Side-chain changes in a nanobody modelled against a Rothia winged helix-turn-helix protein

The target, a winged helix-turn-helix domain-containing protein from Rothia, or possibly one domain of it, has the sequence: MSPEPVLSEPSPLPKLHEFMPAVLSYLSDGSVRTSKEIRSAVAEALGLSSRQLAAKLPSGRLVYADRTYWAYKYLEQWGAVKSPQHAHFVIMDKGRGLMVGMHYRRGGCQ

The starting binder, a nanobody of 114 residues, has the sequence: QVQLQESGGGLVQAGGSLRLSCAASGSDISDLPVGWYRQAPGKQREFVAISLSPATRYAGSVKGRFTISRDNAKNTVYLQMNSLEPEDTAVYYCNVPLDRKFYWGQGTQVTVSA

Co-folded model of the target and the binder:
Amino acid sequence: MSPEPVLSEPSPLPKLHEFMPAVLSYLSDGSVRTSKEIRSAVAEALGLSSRQLAAKLPSGRLVYADRTYWAYKYLEQWGAVKSPQHAHFVIMDKGRGLMVGMHYRRGGCQ
Amino acid sequence: QVQLQESGGGLVQAGGSLRLSCAASGSDISDLPVGWYRQAPGKQREFVAISLSPATRYAGSVKGRFTISRDNAKNTVYLQMNSLEPEDTAVYYCNVPLDRKFYWGQGTQVTVSA
Repeated sequence: MSPEPVLSEPSPLPKLHEFMPAVLSYLSDGSVRTSKEIRSAVAEALGLSSRQLAAKLPSGRLVYADRTYWAYKYLEQWGAVKSPQHAHFVIMDKGRGLMVGMHYRRGGCQ
Repeated sequence: QVQLQESGGGLVQAGGSLRLSCAASGSDISDLPVGWYRQAPGKQREFVAISLSPATRYAGSVKGRFTISRDNAKNTVYLQMNSLEPEDTAVYYCNVPLDRKFYWGQGTQVTVSA
């Protein structure tokens, strides 16, 4: 069975609220991860296309990187993760509780 | 640049309700996340609720009692607080992220008497 051709128009990037469960899921094993590791893992988990990965804000920053940044910054504000040192993050008990209430849906349709 | 002004706080008996407003000027916040946080005396600021448009999330302690909503025509976000408890007593703040910075309001006091 042959796969369908790649879609003719790029999908919009997932919204900030969709990045948050992906960050929590990646951190769920309790490992300390860098911001760069989180960004890469989240892009893979969300299945971002080459076009989505290349999309830029007016500032020149990559959209997906910026949304990942805000995702872990909000999770930090909520006490779901903490930063034990610059650019490193680890899940907290509150974050494990949020994962029970968060549900990531693959492929758009919920 | 954005300026945020919270309002609607006050003194209320337990079981009562209040509606807080977060009015923004200087920038349109329709497409920005808007969060509510609170700080009781001697405690750290804690998360209450956030509108991520379209998603919303609530702290476990307020879920089912508090509802966040928006009026984009007024550039304003609301926090409806029902079934208030003395433990909800705090200064309530809203915030928005813009240009890699969190902007905060000055806060509005909510006091819930037993």

The site comprises target residues L16, H17, M20, D66, R67, Y69, W70, Y74, Q77 and W78 in helices, and K15, L57, S59 and R61 in loops. Numbering runs sequentially along each chain and follows no antibody scheme. All structures here are computed, so every effect on binding is a prediction, not a measurement. Each candidate is made from the incumbent, the best design so far, and compared with it.

The first candidate pairs R57→E in CDR2 with P97→N in CDR3, which for this binder is predicted to hinder binding severely. Binder R57 lies against target W78 and M102, and binder P97 against target W70 and Y74. The variant has no reliable placement on the target. Shorter or more polar groups may suit these hydrophobic surfaces poorly, but neither swap can be singled out, and the starting design stays.

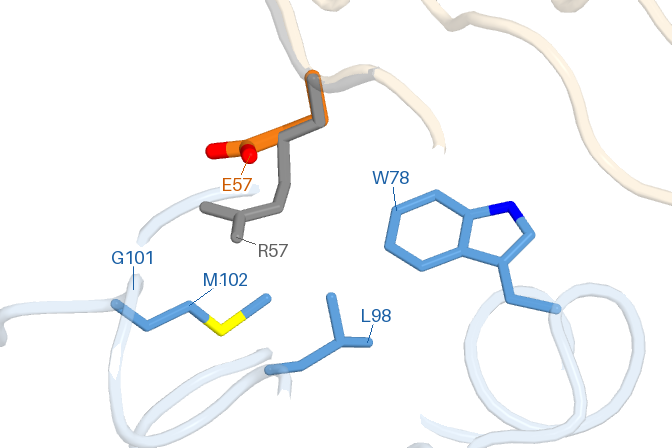
R57→E is overlaid on the earlier design's pose near target W78 and M102, with the old side chain gray, the new one orange and target residues blue. The close-ups each come from a single predicted structure, whose polar contacts are dashed; the text goes by what most predictions agree on, which may be fewer bonds.

Were the binder to take on S30→N in CDR1 with P97→G and F102→T in CDR3, the predicted result would be an improvement in binding. Binder position 30 makes no lasting contact either way. P97 and F102 both rest on target W70 and Y74, with F102 also reaching Q77, whereas G97 only grazes the two rings and T102 only W70. The pose shifts: binder D31 gains a salt bridge to target K15, P33 meets target L16 and D99 meets target L57, while framework Y37 loses its hydrogen bond to target W78. Less bulk may let the binder settle more favorably. All three swaps are carried forward.

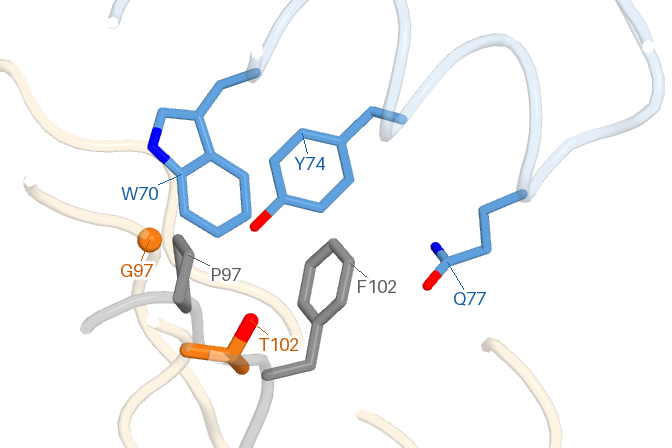
F102→T and P97→G are shown beside target W70, Y74 and Q77.

With L98→I and R100→K in CDR3, the model suggests that the binder may well bind more avidly. Either residue at binder position 98 lies against target L57. K100 keeps the arginine's contacts with target R61 and Y69 and its backbone hydrogen bond to D66, but its positive charge is now near only R61, no longer R39 as well. Reduced repulsion could explain the gain, although binder D99 loses its contact with target L57 and its salt bridge to R61. Both swaps enter the incumbent.

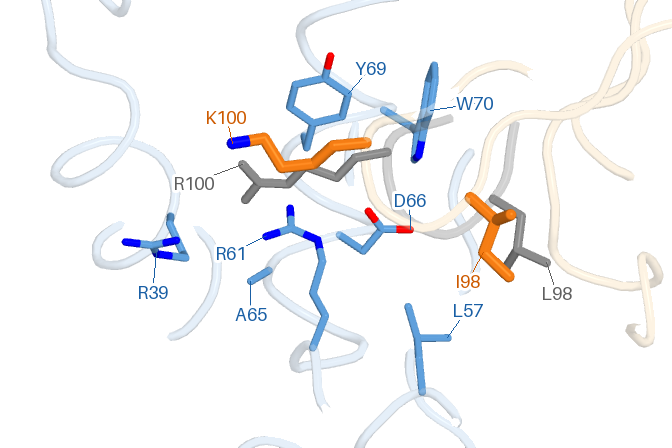
R100→K and L98→I are shown with target R39, L57, R61, D66 and Y69.

Against the incumbent, the combination of D31→E, D99→E and T102→Y is predicted to leave a far poorer binder. Binder E31 retains the salt bridge to target K15. E99 keeps a hydrogen bond to target S59 and touches L57, but lacks the aspartate's backbone hydrogen bond to D66. Y102 spreads over target W70, Y74 and Q77, hydrogen-bonding to the last, while binder P33 leaves target W70 and I98 leaves target L57. The ring may add local contact at the expense of the fit elsewhere, and the set is discarded.

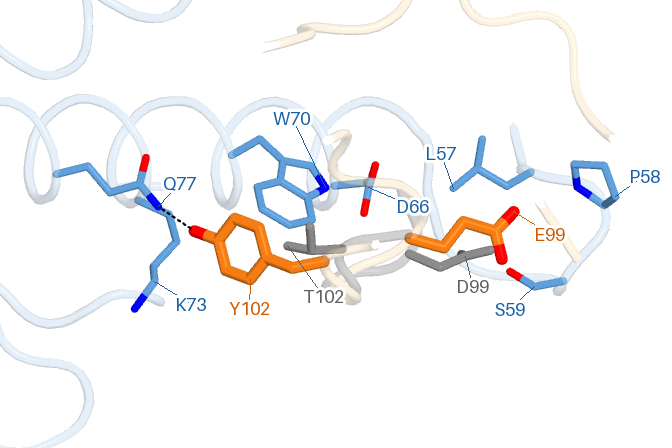
D99→E and T102→Y are shown with target L57, S59, D66, W70 and Q77.

Once the variant with P54→Y and K100→R is adopted, the binder is expected to bind far more loosely. Binder P54 in CDR2 sits against target H17, and K100 against target R61 and Y69; the variant cannot be placed with confidence. Earlier designs accommodate R100, so suspicion falls on the bulky tyrosine, though it is not tested alone. Neither swap is kept.

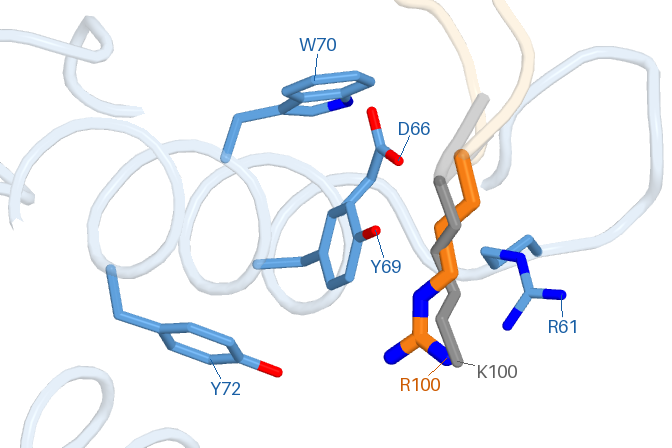
K100→R is shown near target R61, D66, Y69 and W70.

For this binder, L52→A alone is predicted to hinder binding greatly. The CDR2 leucine fits against target L16, M20 and W78, whereas alanine merely brushes the first two. Binder D99 regains contact with target L57, without making up the loss. The likely cause is that a methyl group cannot cover this hydrophobic patch, and leucine stays.

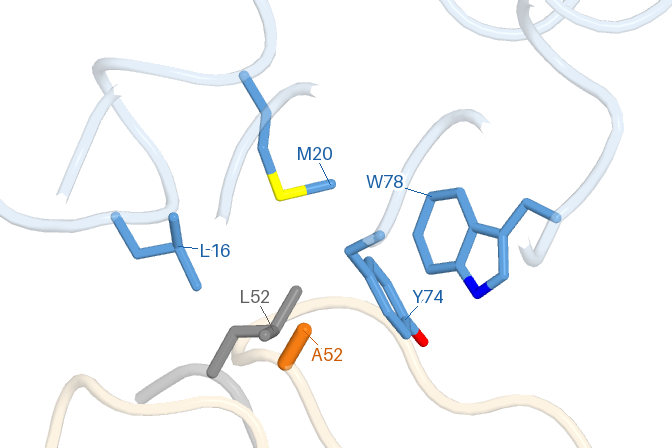
L52→A is shown with target L16, M20, Y74 and W78.

Were the binder to take on L52→F, I98→S and D99→A, the computed result would be a large loss of binding. No dependable pose emerges. Phenylalanine may be too large for the leucine's place, serine offers target L57 little hydrophobic surface, and alanine cannot make a side-chain hydrogen bond to target S59. Any of these could contribute, and the incumbent stands.

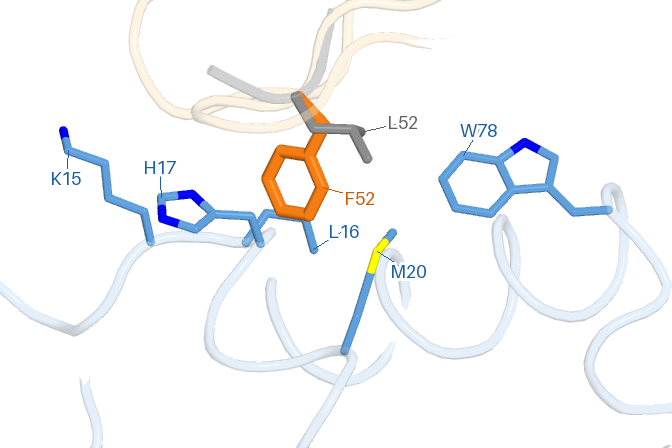
L52→F is overlaid on the earlier design's pose near target L16, H17, M20 and W78.

With N30→K, S53→D and P54→A, the modelled binder may well bind less avidly. Binder position 30 still has no steady partner. D53 trades the serine's backbone hydrogen bond to target H17 for contact and a salt bridge with K15, and A54 only skims target H17 and Q110. The new charge pair may not repay the weaker hold on H17, so these swaps are dropped.

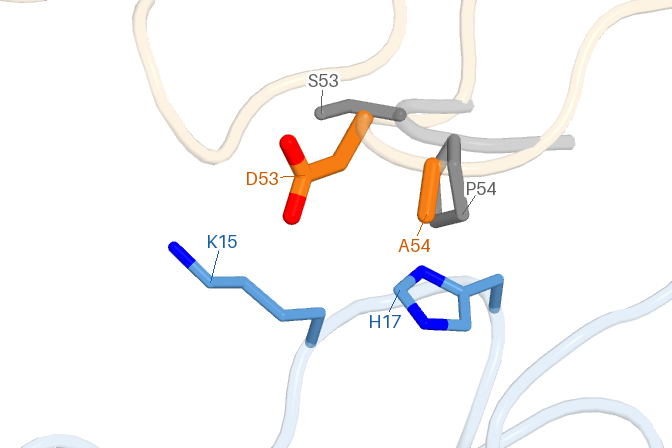
S53→D and P54→A are shown beside target K15 and H17.

Against the incumbent, P33→A in CDR1 is predicted to leave a better binder. Proline touches target L16, W70 and Y74, and alanine only Y74, but the neighbors gain. Binder N30 makes a backbone hydrogen bond to target K15, and D31 now lies against target R67 and forms a salt bridge with it, although binder L52 loses target L16. Removing the proline ring plausibly lets the loop approach these basic residues. The swap is carried forward.

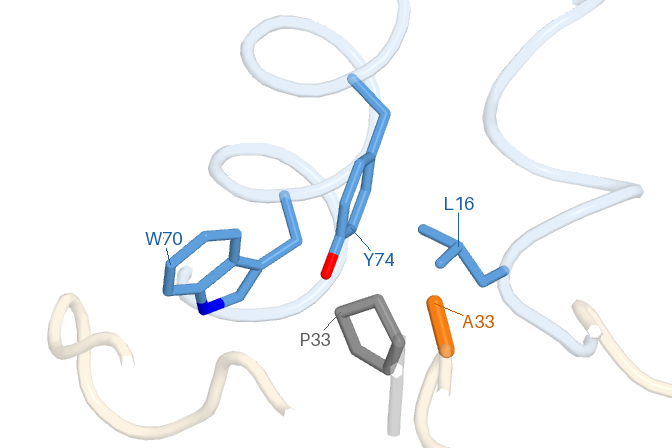
P33→A is shown with target L16, W70 and Y74.

Once the variant with L52→N, Y58→V and G97→E is adopted, the binder is expected to bind much more loosely. The model finds no convincing arrangement. Binder Y58 has no regular partner, but L52 now contacts target H17, M20 and W78, and G97 lies close to target W70 and Y74. Putting an amide and a charge against these largely nonpolar surfaces is probably costly, and the candidate is set aside.

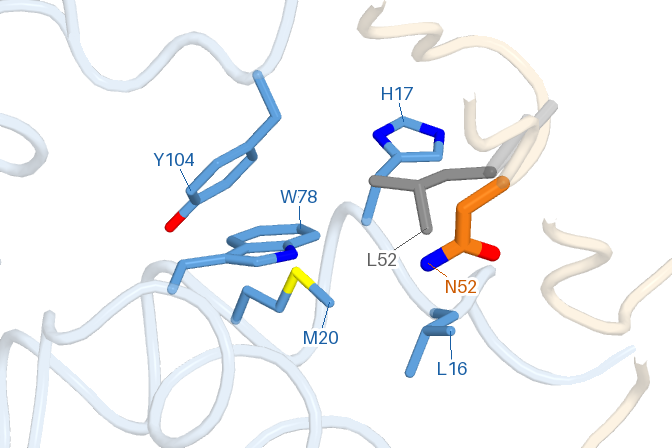
L52→N is overlaid on the earlier design's pose near target L16, H17, M20 and W78.

For this binder, T56→P, R57→Y and T102→F together are predicted to hinder binding severely. Binder position 56 stays out of steady contact, and Y57 meets target W78 as arginine does. F102 covers target W70, K73, Y74 and Q77, and the pose shifts. Binder A33 and G97 gain backbone hydrogen bonds to target Y74, but N30 and D31 lose their bonds to target K15, and D31 its packing against R67. A ring at 102 may again disturb the wider fit, though other swaps accompany it. None is retained.

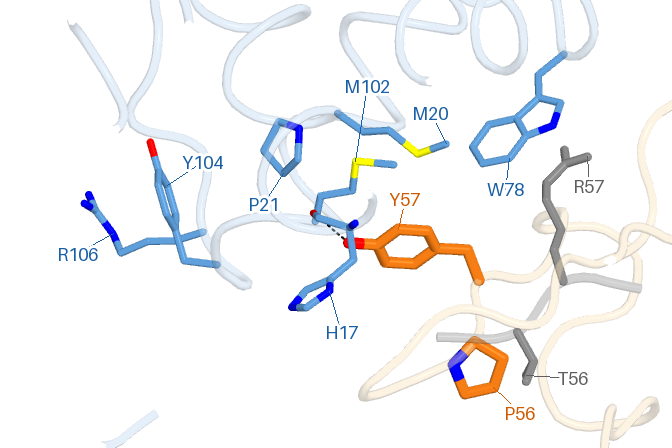
R57→Y and T56→P are shown near target M20, W78, M102 and Y104.

Were the binder to take on A33→G and G97→Y, the predicted result would be a large loss of binding. Both binder positions face target Y74, and the variant has no trustworthy pose. Tyrosine may not fit where glycine already grazes target W70 and Y74, although this pair cannot separate the effects. The incumbent is unchanged.

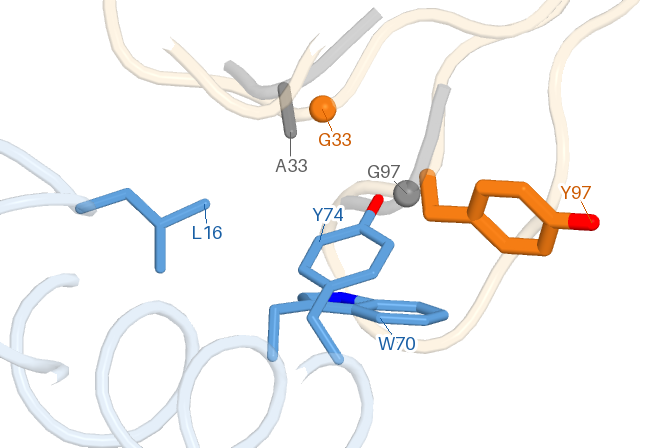
G97→Y and A33→G are shown with target L16, W70 and Y74.

With D31→I, S53→P and K101→N, the modelled binder may well bind far less avidly. Its position on the target is uncertain. In the incumbent, binder S53 lightly touches target K15 and H17, and K101 target W70, while D31 forms salt bridges with target K15 and R67. Isoleucine cannot replace those bridges, though proline could also distort CDR2. These swaps go no further.

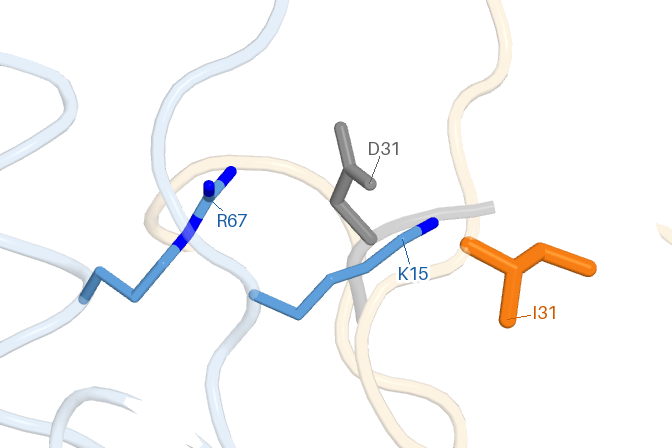
D31→I is overlaid on the earlier design's pose beside target K15 and R67.

Against the incumbent, T56→W is predicted to leave the binder essentially unchanged. Threonine has no steady contact, whereas tryptophan lies along target G107 and G108, with a hydrogen bond between its backbone and that of G107. Binder D31 meanwhile loses its salt bridge to target K15. Gain and loss may cancel, and threonine stays.

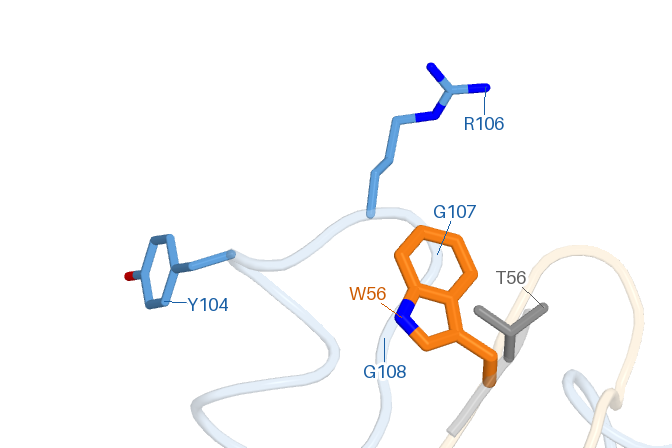
T56→W is shown with target Y104, R106, G107 and G108.

Once the variant with Y58→E and I98→L is adopted, the binder is expected to bind about as before. Binder position 58 remains without a partner, and leucine meets target L57 as isoleucine does. This hints that the earlier gain from L98→I with R100→K owes more to the lysine. The incumbent is retained.

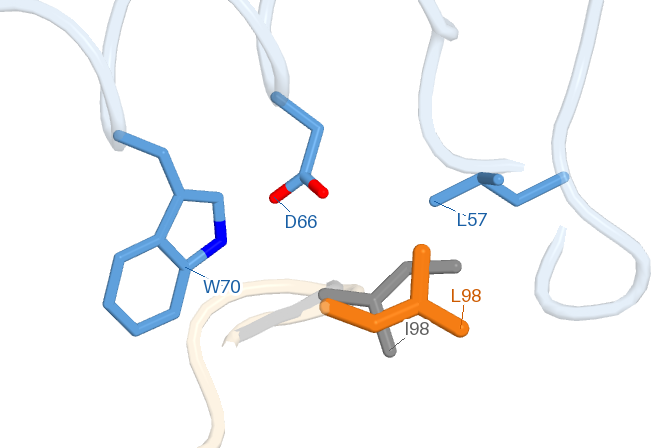
I98→L is shown with target L57, D66 and W70.

For this binder, the set A33→G, Y58→S and T102→N is predicted to be roughly binding-neutral. Binder G33 only brushes target L16 and Y74, S58 makes no lasting contact, and N102 rests on target W70. Binder L52 exchanges target W78 for L16, and A55 reaches target H17. Tolerance of G33 here points to G97→Y as the likelier problem in their earlier pairing. The incumbent again stays.

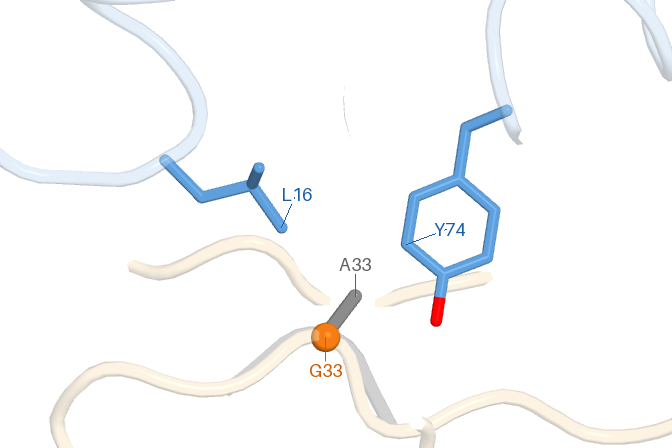
A33→G is shown beside target L16 and Y74.

The best design overall carries S30→N, P33→A, P97→G, L98→I, R100→K and F102→T. It has a confidently modelled interface and is predicted to bind far better than the start. Its sequence is: QVQLQESGGGLVQAGGSLRLSCAASGSDINDLAVGWYRQAPGKQREFVAISLSPATRYAGSVKGRFTISRDNAKNTVYLQMNSLEPEDTAVYYCNVGIDKKTYWGQGTQVTVSA

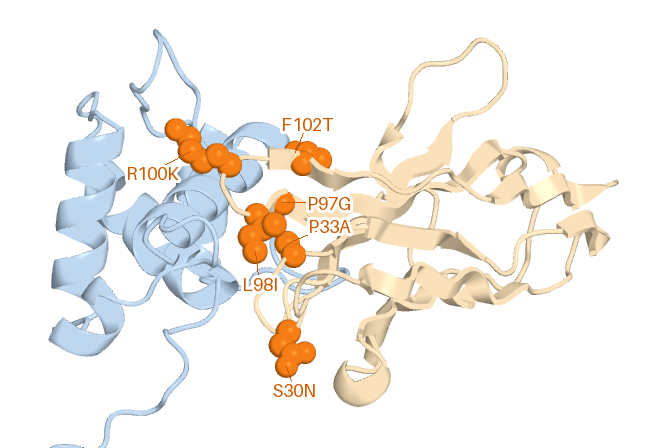
The final complex is shown with the target pale blue, the binder pale orange and side chains that differ from the start as orange spheres.

The predictions favor leucine at binder position 52, against target H17, M20 and W78, and a small residue at 33, with alanine bringing N30 and the acidic D31 to target K15 and R67. Both conclusions draw on single swaps. Combined swaps, less decisively, favor glycine at 97 and a small polar residue at 102 beside target W70, leucine or isoleucine at 98 against target L57, aspartate at 99 by target S59, lysine at 100 near target R61 and Y69, and proline at 54 against target H17. Binder Y37, I50 and R57 complete the interface at target Q77, Y74 and W78 respectively, while 56 and 58 appear permissive. The models argue against trimming L52, removing the charge at 31, or placing aromatic rings at 97 or 102, even where, as at 102, the ring adds contact.